Tuning a nanobody against a CBS domain-containing protein

The target is a CBS domain-containing protein, and the sequence used here may cover just one domain of it.

Target sequence: MKTGTACNRTVFCVDGNESAREASRLMREHHVGDLVITREERGRRVPVGLVTDRDLVLEVLAQDIDPEMVTVGDLFTGPRLITAAVDEDLEDTVHSMRSHGVRRVPVVDKDGALVGIITMDDMLGLMAGQLLDVTRLISRQTEIEVERRQA

Starting nanobody: QVQLVESGGGSVQAGGSLRLSCAASGSTVSDYNMGWYRQAPGKQRELVAAIFISGSTTYADFVKGRFTISRDNAKNTVYLQMNSLKPEDTAVYYCKAREVIYGSGRPAADYWGQGTQVTVSS

Computed backbone of the complex, before any changes:
């Protein structure tokens, strides 16, 4: 399975110049726990960072930083953003996330433009669904066998 | 791993100035969000000033324009210029390097110096 197939294409974004306060408001408004920090390049959204509600707690509130006085770009962007290519194998994305210790990564196309986001929770949900399909196949076979005996 | 060594602390009369230095080794200071913290006896450690990877700075309210944080990438060093010192500024001052983190769900790693004592007499 390709990472682009597994990823969530409904992704909420924030510009790096927005305050930590505004990022918190966006998370509340959209009922999400993360935002991809983006910048526009040639009409495309390019991921430059990633911020979660936990990051805001740990990096702003717990550090006694005024959330109106810092931007998400100040705190949560840098040259080491880990991303996944839309056409790479999901297994390679999982290995990359494990080796870098990240629970989510932006997914990008060949030009570096944002396609979506993949999280460990999304992957667990996908694997659980596949397992459930196998168990339903087993149950269907049992039902067919019972029906044959009754016929 | 980044290693941090503070220097420039000492005793000074109220109204005086000190410049603290935080020399880094093992990594480049421009790869971290850098900060100065202080801890007075019996108090919690508190943020004094920060300089981010972007070069943007932030200051605690109690600084009130008296302190300036800066970064010299060529010397791999972060400074805290402290002017108009008051007795309540007496504390151990610590330099911190904090990694930039992206969606890991874990706290960013902090690397601390050993601290340098600042004493301001009235």
């Amino acid at each position: 399975m390709k990472t682009g197939t597994a990823c969530n294409r409904t992704v909420f974004c924030v510009d790096g110049n927005e305050s930590a306060r505004e990022a918190s408001r966006l998370m509340r408004e959209h009922h999400v726990g993360d935002l991809v920090i983006t910048r526009e390049e040639r009409g495309r959204r390019v991921p430059v960072g990633l911020v979660t509600d936990r990051d805001l707690v740990l990096e702003v509130l717990a550090q006694d930083i005024d959330p109106e006085m810092v931007t998400v770009g100040d705190l949560f962007t840098g040259p080491r953003l880990i991303t996944a290519a839309v056409d790479e194998d999901l297994e390679d994305t999982v290995h990359s996330m494990r080796s870098h210790g990240v629970r989510r990564v932006p997914v990008v196309d060949k030009d570096g433009a944002l396609v979506g986001i993949i999280t460990m929770d999304d992957m667990l949900g996908l694997m659980a669904g596949q397992l459930l399909d196998v168990t339903r196949l087993i149950s269907r076979q049992t039902e067919i066998e019972v029906e044959r005996r009754q016929a | 791993q980044v290693q941090l060594v503070e220097s420039g602390g000492g005793s000074v009369q109220a109204g005086g100035s000190l410049r603290l230095s935080c020399a880094a080794s093992g990594s480049t200071v421009s790869d971290y969000n850098m900060g100065w913290y202080r801890q007075a006896p019996g108090k919690q450690r508190e943020l004094v000033a920060a300089i981010f990877i972007s070069g943007s700075t932030t200051y605690a309210d109690f600084v009130k324009g008296r302190f300036t944080i800066s970064r010299d990438n060529a010397k791999n060093t972060v400074y805290l210029q402290m002017n108009s010192l008051k007795p309540e500024d007496t504390a151990v001052y610590y330099c911190k390097a904090r990694e930039v983190i992206y969606g890991s769900g874990r706290p960013a790693a902090d690397y601390w110096g050993q601290g340098t004592q600042v004493t301001v007499s009235s």

The site spans short helices, strands and connecting loops, mixing hydrophobic side chains with charged ones such as D74, E59 and R80. The nanobody meets it mainly through its three binding loops, CDR1, CDR2 and CDR3. Residues are numbered sequentially along each chain, not by an antibody scheme, and every mutation is in the binder. All structures and binding changes here are computational predictions, not measurements.

1. Q: What happens when the starting nanobody takes S to I at position 104, in CDR3? A: The mutation is predicted to weaken binding. The serine only grazes target G101, V102 and R103, and with isoleucine the complex cannot be modelled reliably. A branched side chain may fit poorly here, though there are no trustworthy new contacts to confirm it.

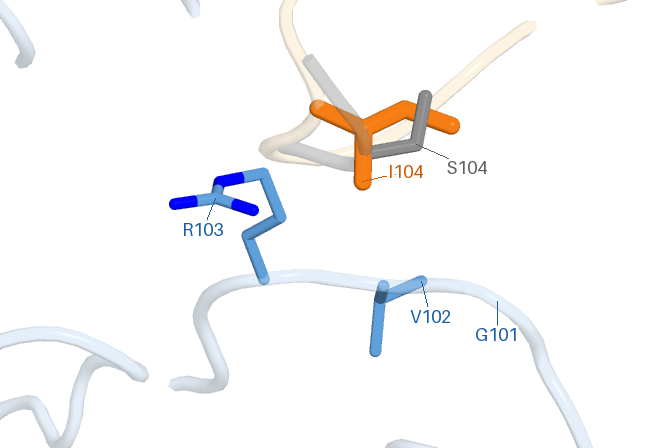
S to I at position 104 near target G101, V102 and R103, with the old side chain gray, the new one orange and target residues blue. The close-ups each come from a single predicted structure, whose polar contacts are dashed; the discussion ignores those that don't recur across predictions.

2. Q: How does the binder fare with T to V at position 58, in CDR2, and G to N at position 103, in CDR3? A: Predicted affinity rises, and this becomes the running best. Asparagine keeps the glycine's backbone hydrogen bond with target R103, adds one to the R104 backbone, and nestles against L50, V102 and R104. Valine brushes target I65 and M69, where threonine had no steady partner. Binder Y102 loses target L81, and binder G105 its bond to R54. This design alone cannot divide the credit.

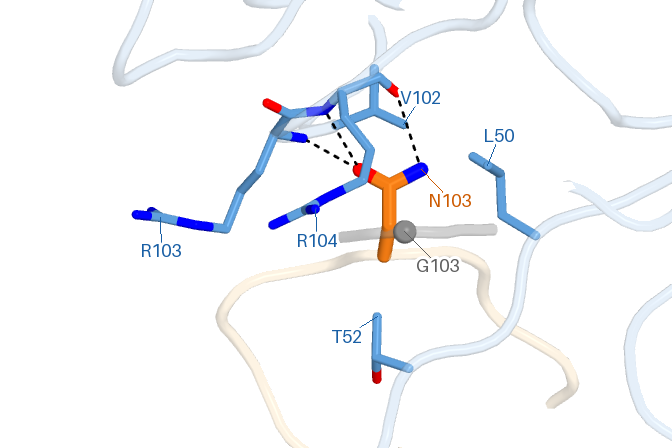
G to N at position 103, with target L50, T52, V102, R103 and R104.

3. Q: What about F to L at position 52, in CDR2, together with N to L at position 103? A: The pair is predicted to be strongly deleterious, and no dependable binding pose emerges. The phenylalanine lies across target I65, V70, D74 and L75. Leucine offers less surface there, and at 103 it cannot form side-chain hydrogen bonds. Either mutation could be responsible.

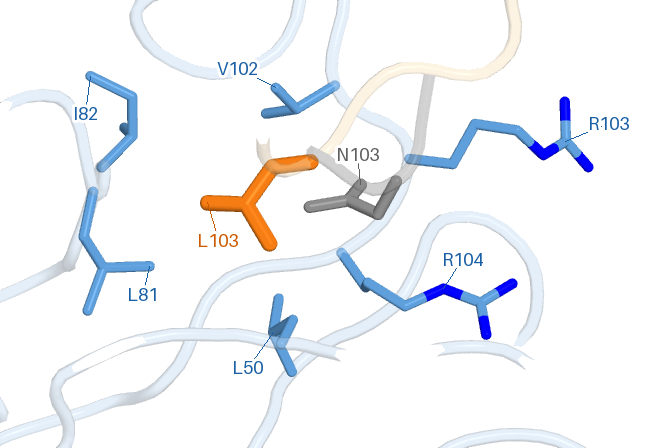
N to L at position 103, with target L50, L81, I82, V102, R103 and R104.

4. Q: What does S to L at position 56, in CDR2, do? A: Predicted affinity falls sharply, and the binder's placement becomes uncertain. The serine sits against target D74 and hydrogen-bonds to it. A small hydroxyl suits a carboxylate, whereas leucine probably crowds the charge without offering it a partner.

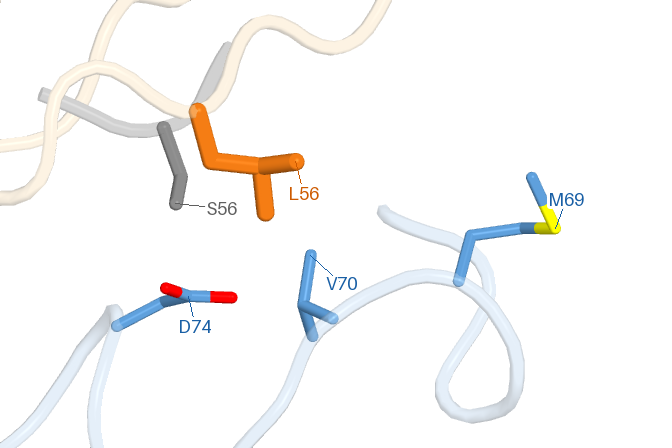
S to L at position 56, with target M69, V70 and D74.

5. Q: And N to S at position 33, in CDR1? A: This is predicted to weaken binding. A glancing contact with target L75 becomes an equally faint one with D74. Elsewhere, binder F52, Y102 and N103 lose contact with target I65, F76 and R104 respectively, while binder P107 gains L58. Any effect of position 33 therefore seems indirect.

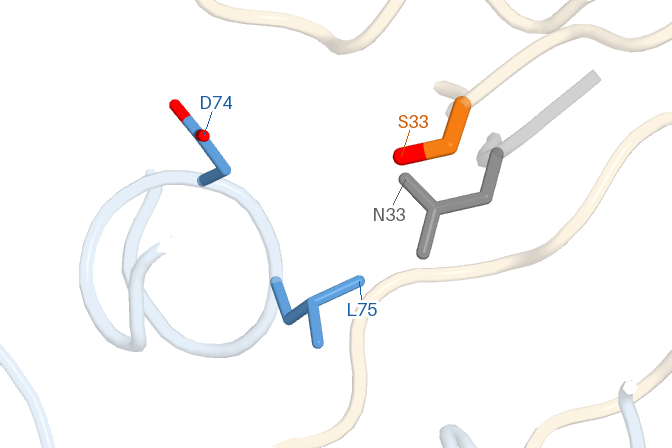
N to S at position 33, with target D74 and L75.

6. Q: What follows from N to R at position 33 combined with F to W at position 52? A: The combination is predicted to be deleterious. Tryptophan covers the same target residues as phenylalanine, and arginine only skims target E59, forming no salt bridge. Binder Y102 gains target L50 but loses its contact and hydrogen bond with T77. Neither mutation can be blamed separately.

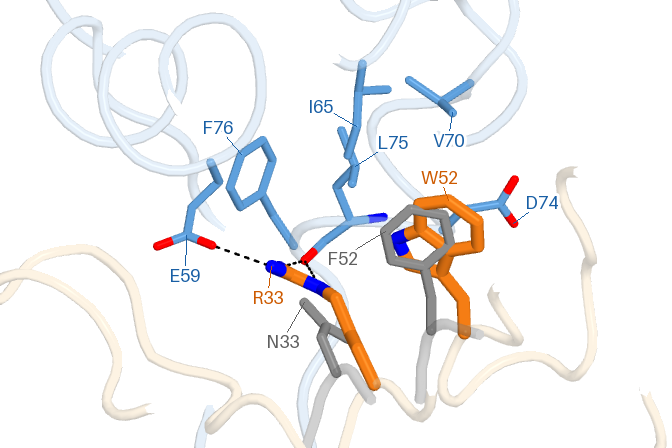
F to W at position 52 and N to R at position 33, with target E59, I65, V70, D74, L75 and F76.

7. Q: How does F to I at position 52 compare with the running best? A: It is predicted to be neutral, so phenylalanine stays. Isoleucine keeps target D74 and L75 but falls short of I65 and V70. Binder L47 picks up target D64, while binder N103 loses its packing against R104. An aromatic ring is apparently not essential on this largely hydrophobic patch.

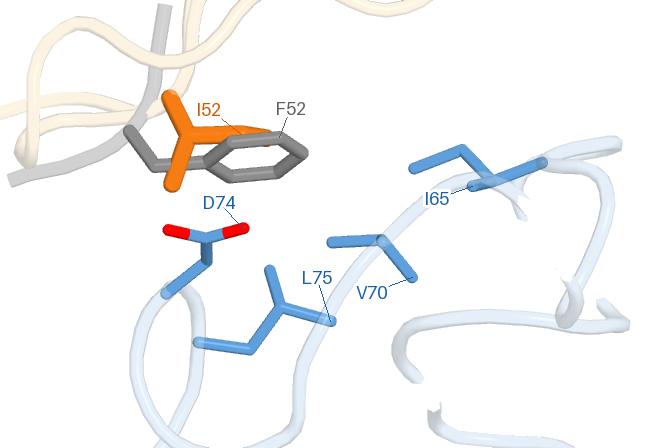
F to I at position 52, with target I65, V70, D74 and L75.

8. Q: What if N goes back to G at position 103, with V58 left in place? A: Predicted affinity falls. The backbone bond with target R103 survives, but the packing against L50, V102 and R104 and the bond to R104 disappear, although binder Y102 regains target L81. This isolates asparagine as a contributor to the predicted gain in design 2.

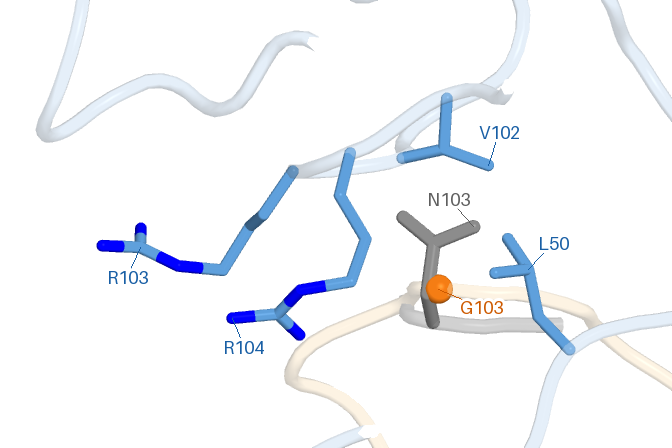
N to G at position 103, with target L50, V102, R103 and R104.

9. Q: What does N to I at position 103 bring? A: It is predicted to weaken binding. Isoleucine still rests against target L50 and V102, but the hydrogen bonds with R103 and R104 vanish and the binder shifts. Binder F52 loses target I65, binder R98 loses Q63, and target F76 passes from binder Y102 to V100. Hydrophobic packing alone seems insufficient here.

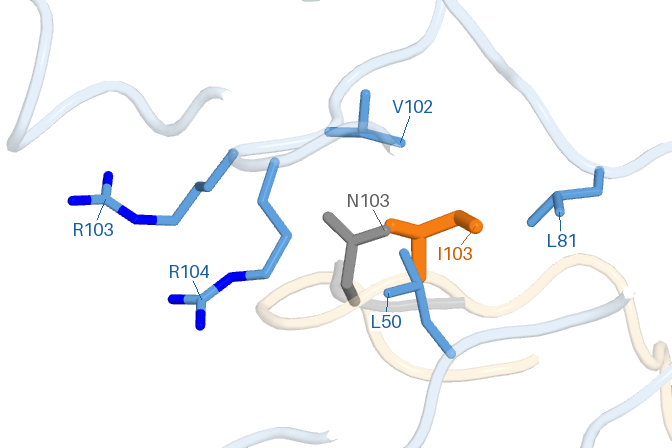
N to I at position 103, with target L50, L81, V102, R103 and R104.

10. Q: And N to R at position 103? A: A large drop in affinity is predicted, with no credible arrangement of the complex. Arginine can donate hydrogen bonds, but it is long and would bring positive charge near target R103 and R104. The position probably suits a compact, neutral, polar group.

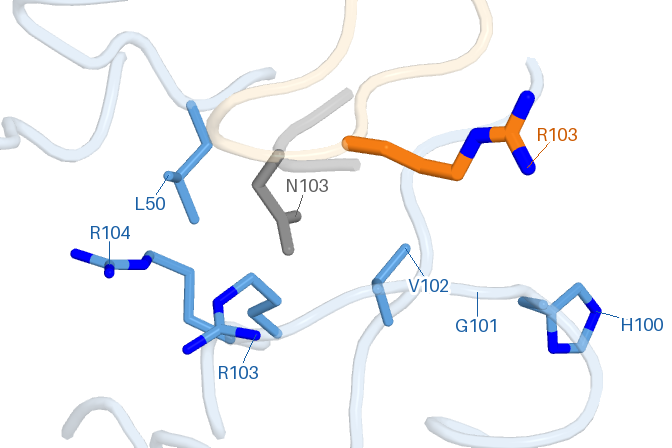
N to R at position 103, with target L50, H100, G101, V102, R103 and R104.

11. Q: What is the effect of K to Y at position 96, at the base of CDR3? A: The mutation is predicted to be deleterious. Tyrosine preserves the lysine's hydrogen bond to target Q63 and adds packing there. However, binder Y102 loses target F76 and its T77 bond while gaining L81, and binder N103 loses V102. A local gain may be outweighed by disturbance further along the loop.

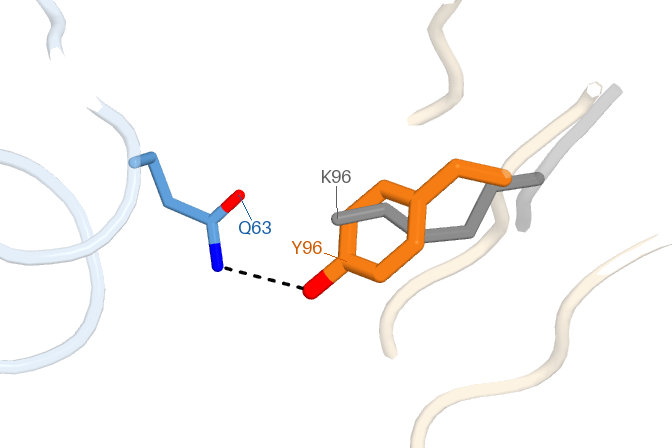
K to Y at position 96, with target Q63.

12. Q: How does S to L at position 104 fare? A: Predicted affinity falls. Serine just reaches target G101, and leucine extends to H100 and V102 as well, but only lightly. As with isoleucine in design 1, added hydrophobic bulk seems to find no pocket.

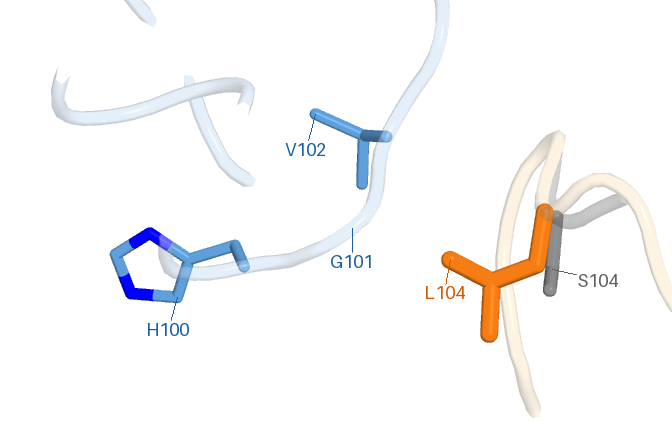
S to L at position 104, with target H100, G101 and V102.

13. Q: What comes of F to H at position 52 plus G to S at position 105, in CDR3? A: The pair is predicted to weaken binding greatly, leaving the complex too uncertain to read. Histidine is more polar than the phenylalanine covering target I65, V70 and L75. Serine could restrict the backbone where glycine passes lightly by target R103. Their effects cannot be separated.

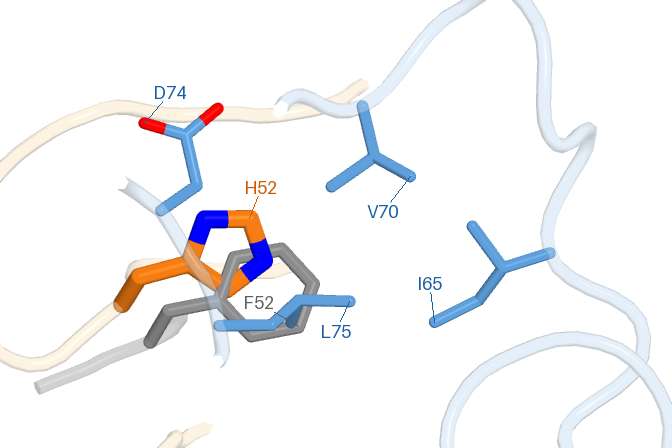
F to H at position 52, with target I65, V70, D74 and L75.

14. Q: What does I to R at position 53, in CDR2, do? A: It is predicted to strengthen binding and becomes the running best. Isoleucine hardly meets target T77 and G78, whereas arginine hydrogen-bonds to the T77 backbone. Binder N103 gains packing and a backbone bond at target I82, and binder S104 bonds to T52. In exchange, binder Y102 loses target F76 and its own T77 bond, and N103 its R104 packing. The benefit may come partly from this resettling of CDR3.

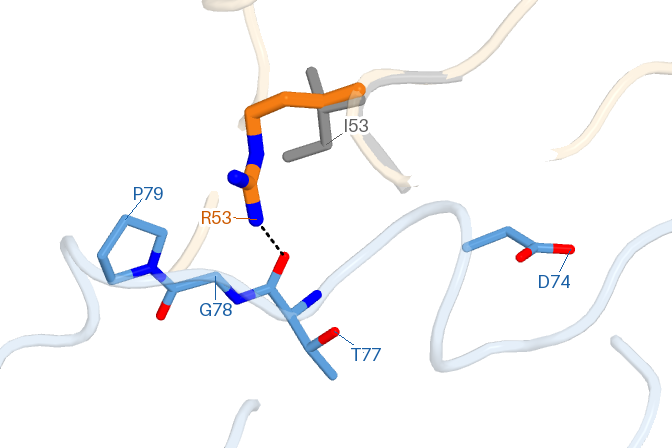
I to R at position 53, with target D74, T77, G78 and P79.

15. Q: With R53 in place, what about S to G at position 104? A: The mutation is predicted to be beneficial and is carried into the running best. Serine's hydrogen bonds to target T52 and D55 give way to faint contacts with L50, T52, D55 and R104, and binder N103 loses L50. These contacts do not explain the gain. Glycine may let the loop bend more comfortably, which would fit the predicted costs of isoleucine and leucine.

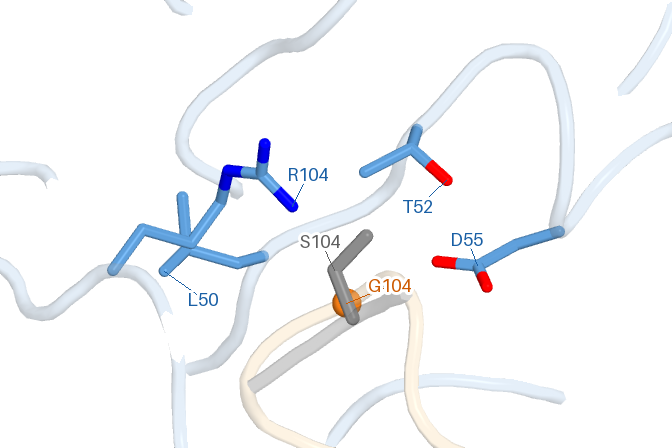
S to G at position 104, with target L50, T52, D55 and R104.

16. Q: What happens with R to K at position 53 and Y to S at position 102, in CDR3? A: Predicted affinity falls. Arginine by now leans on target P79, while lysine bonds to the T77 backbone. Serine keeps the backbone bond with target L50 and the L81 contact, and bonds to the G78 and R80 backbones, but lacks tyrosine's packing across T77, G78 and R80. Binder D31 also loses its salt bridge to target R80. The missing ring is a plausible cause, though neither mutation is tested alone.

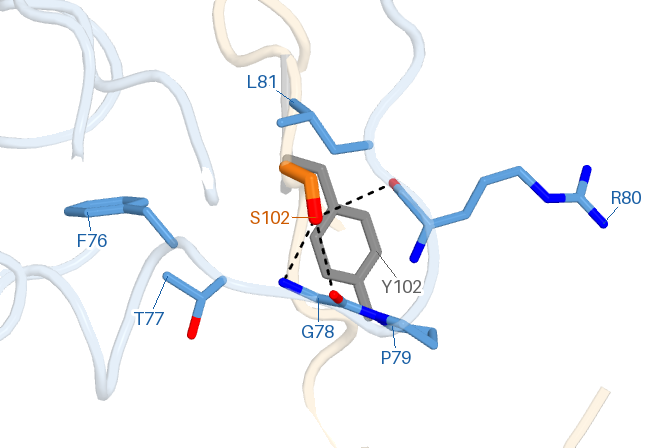
Y to S at position 102, with target F76, T77, G78, P79, R80 and L81.

The overall best is design 15, which carries I to R at position 53, T to V at position 58, G to N at position 103 and S to G at position 104. Its predicted binding is far stronger than the starting nanobody's, and its modelled interface is moderately confident.

Final nanobody: QVQLVESGGGSVQAGGSLRLSCAASGSTVSDYNMGWYRQAPGKQRELVAAIFRSGSTVYADFVKGRFTISRDNAKNTVYLQMNSLKPEDTAVYYCKAREVIYNGGRPAADYWGQGTQVTVSS

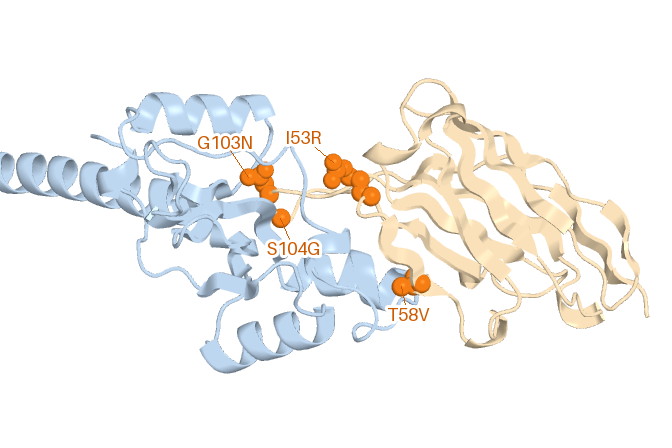
The whole final complex, with the target pale blue, the binder pale orange and side chains that differ from the start as orange spheres.

So what does this target want? In CDR3, the predictions favor a compact amide at 103, bonding to the backbone of target I82 and R104, followed by glycine at 104. They retain Y102 along the target's T77 to L81 loop and K96 beside target Q63. In CDR2, they favor arginine at 53 near target P79, a small hydroxyl at 56 for target D74, and a hydrophobic residue at 52, either phenylalanine or isoleucine, against target L75.

Binder S54 also bonds to target D74, and binder D31 and R98 form salt bridges with target R80 and E59, but these positions are never varied, and V58's own contribution is unknown. The predictions argue against bulky hydrophobic side chains at 56 or 104, against glycine, isoleucine or arginine at 103, and against serine at 33 or tyrosine at 96.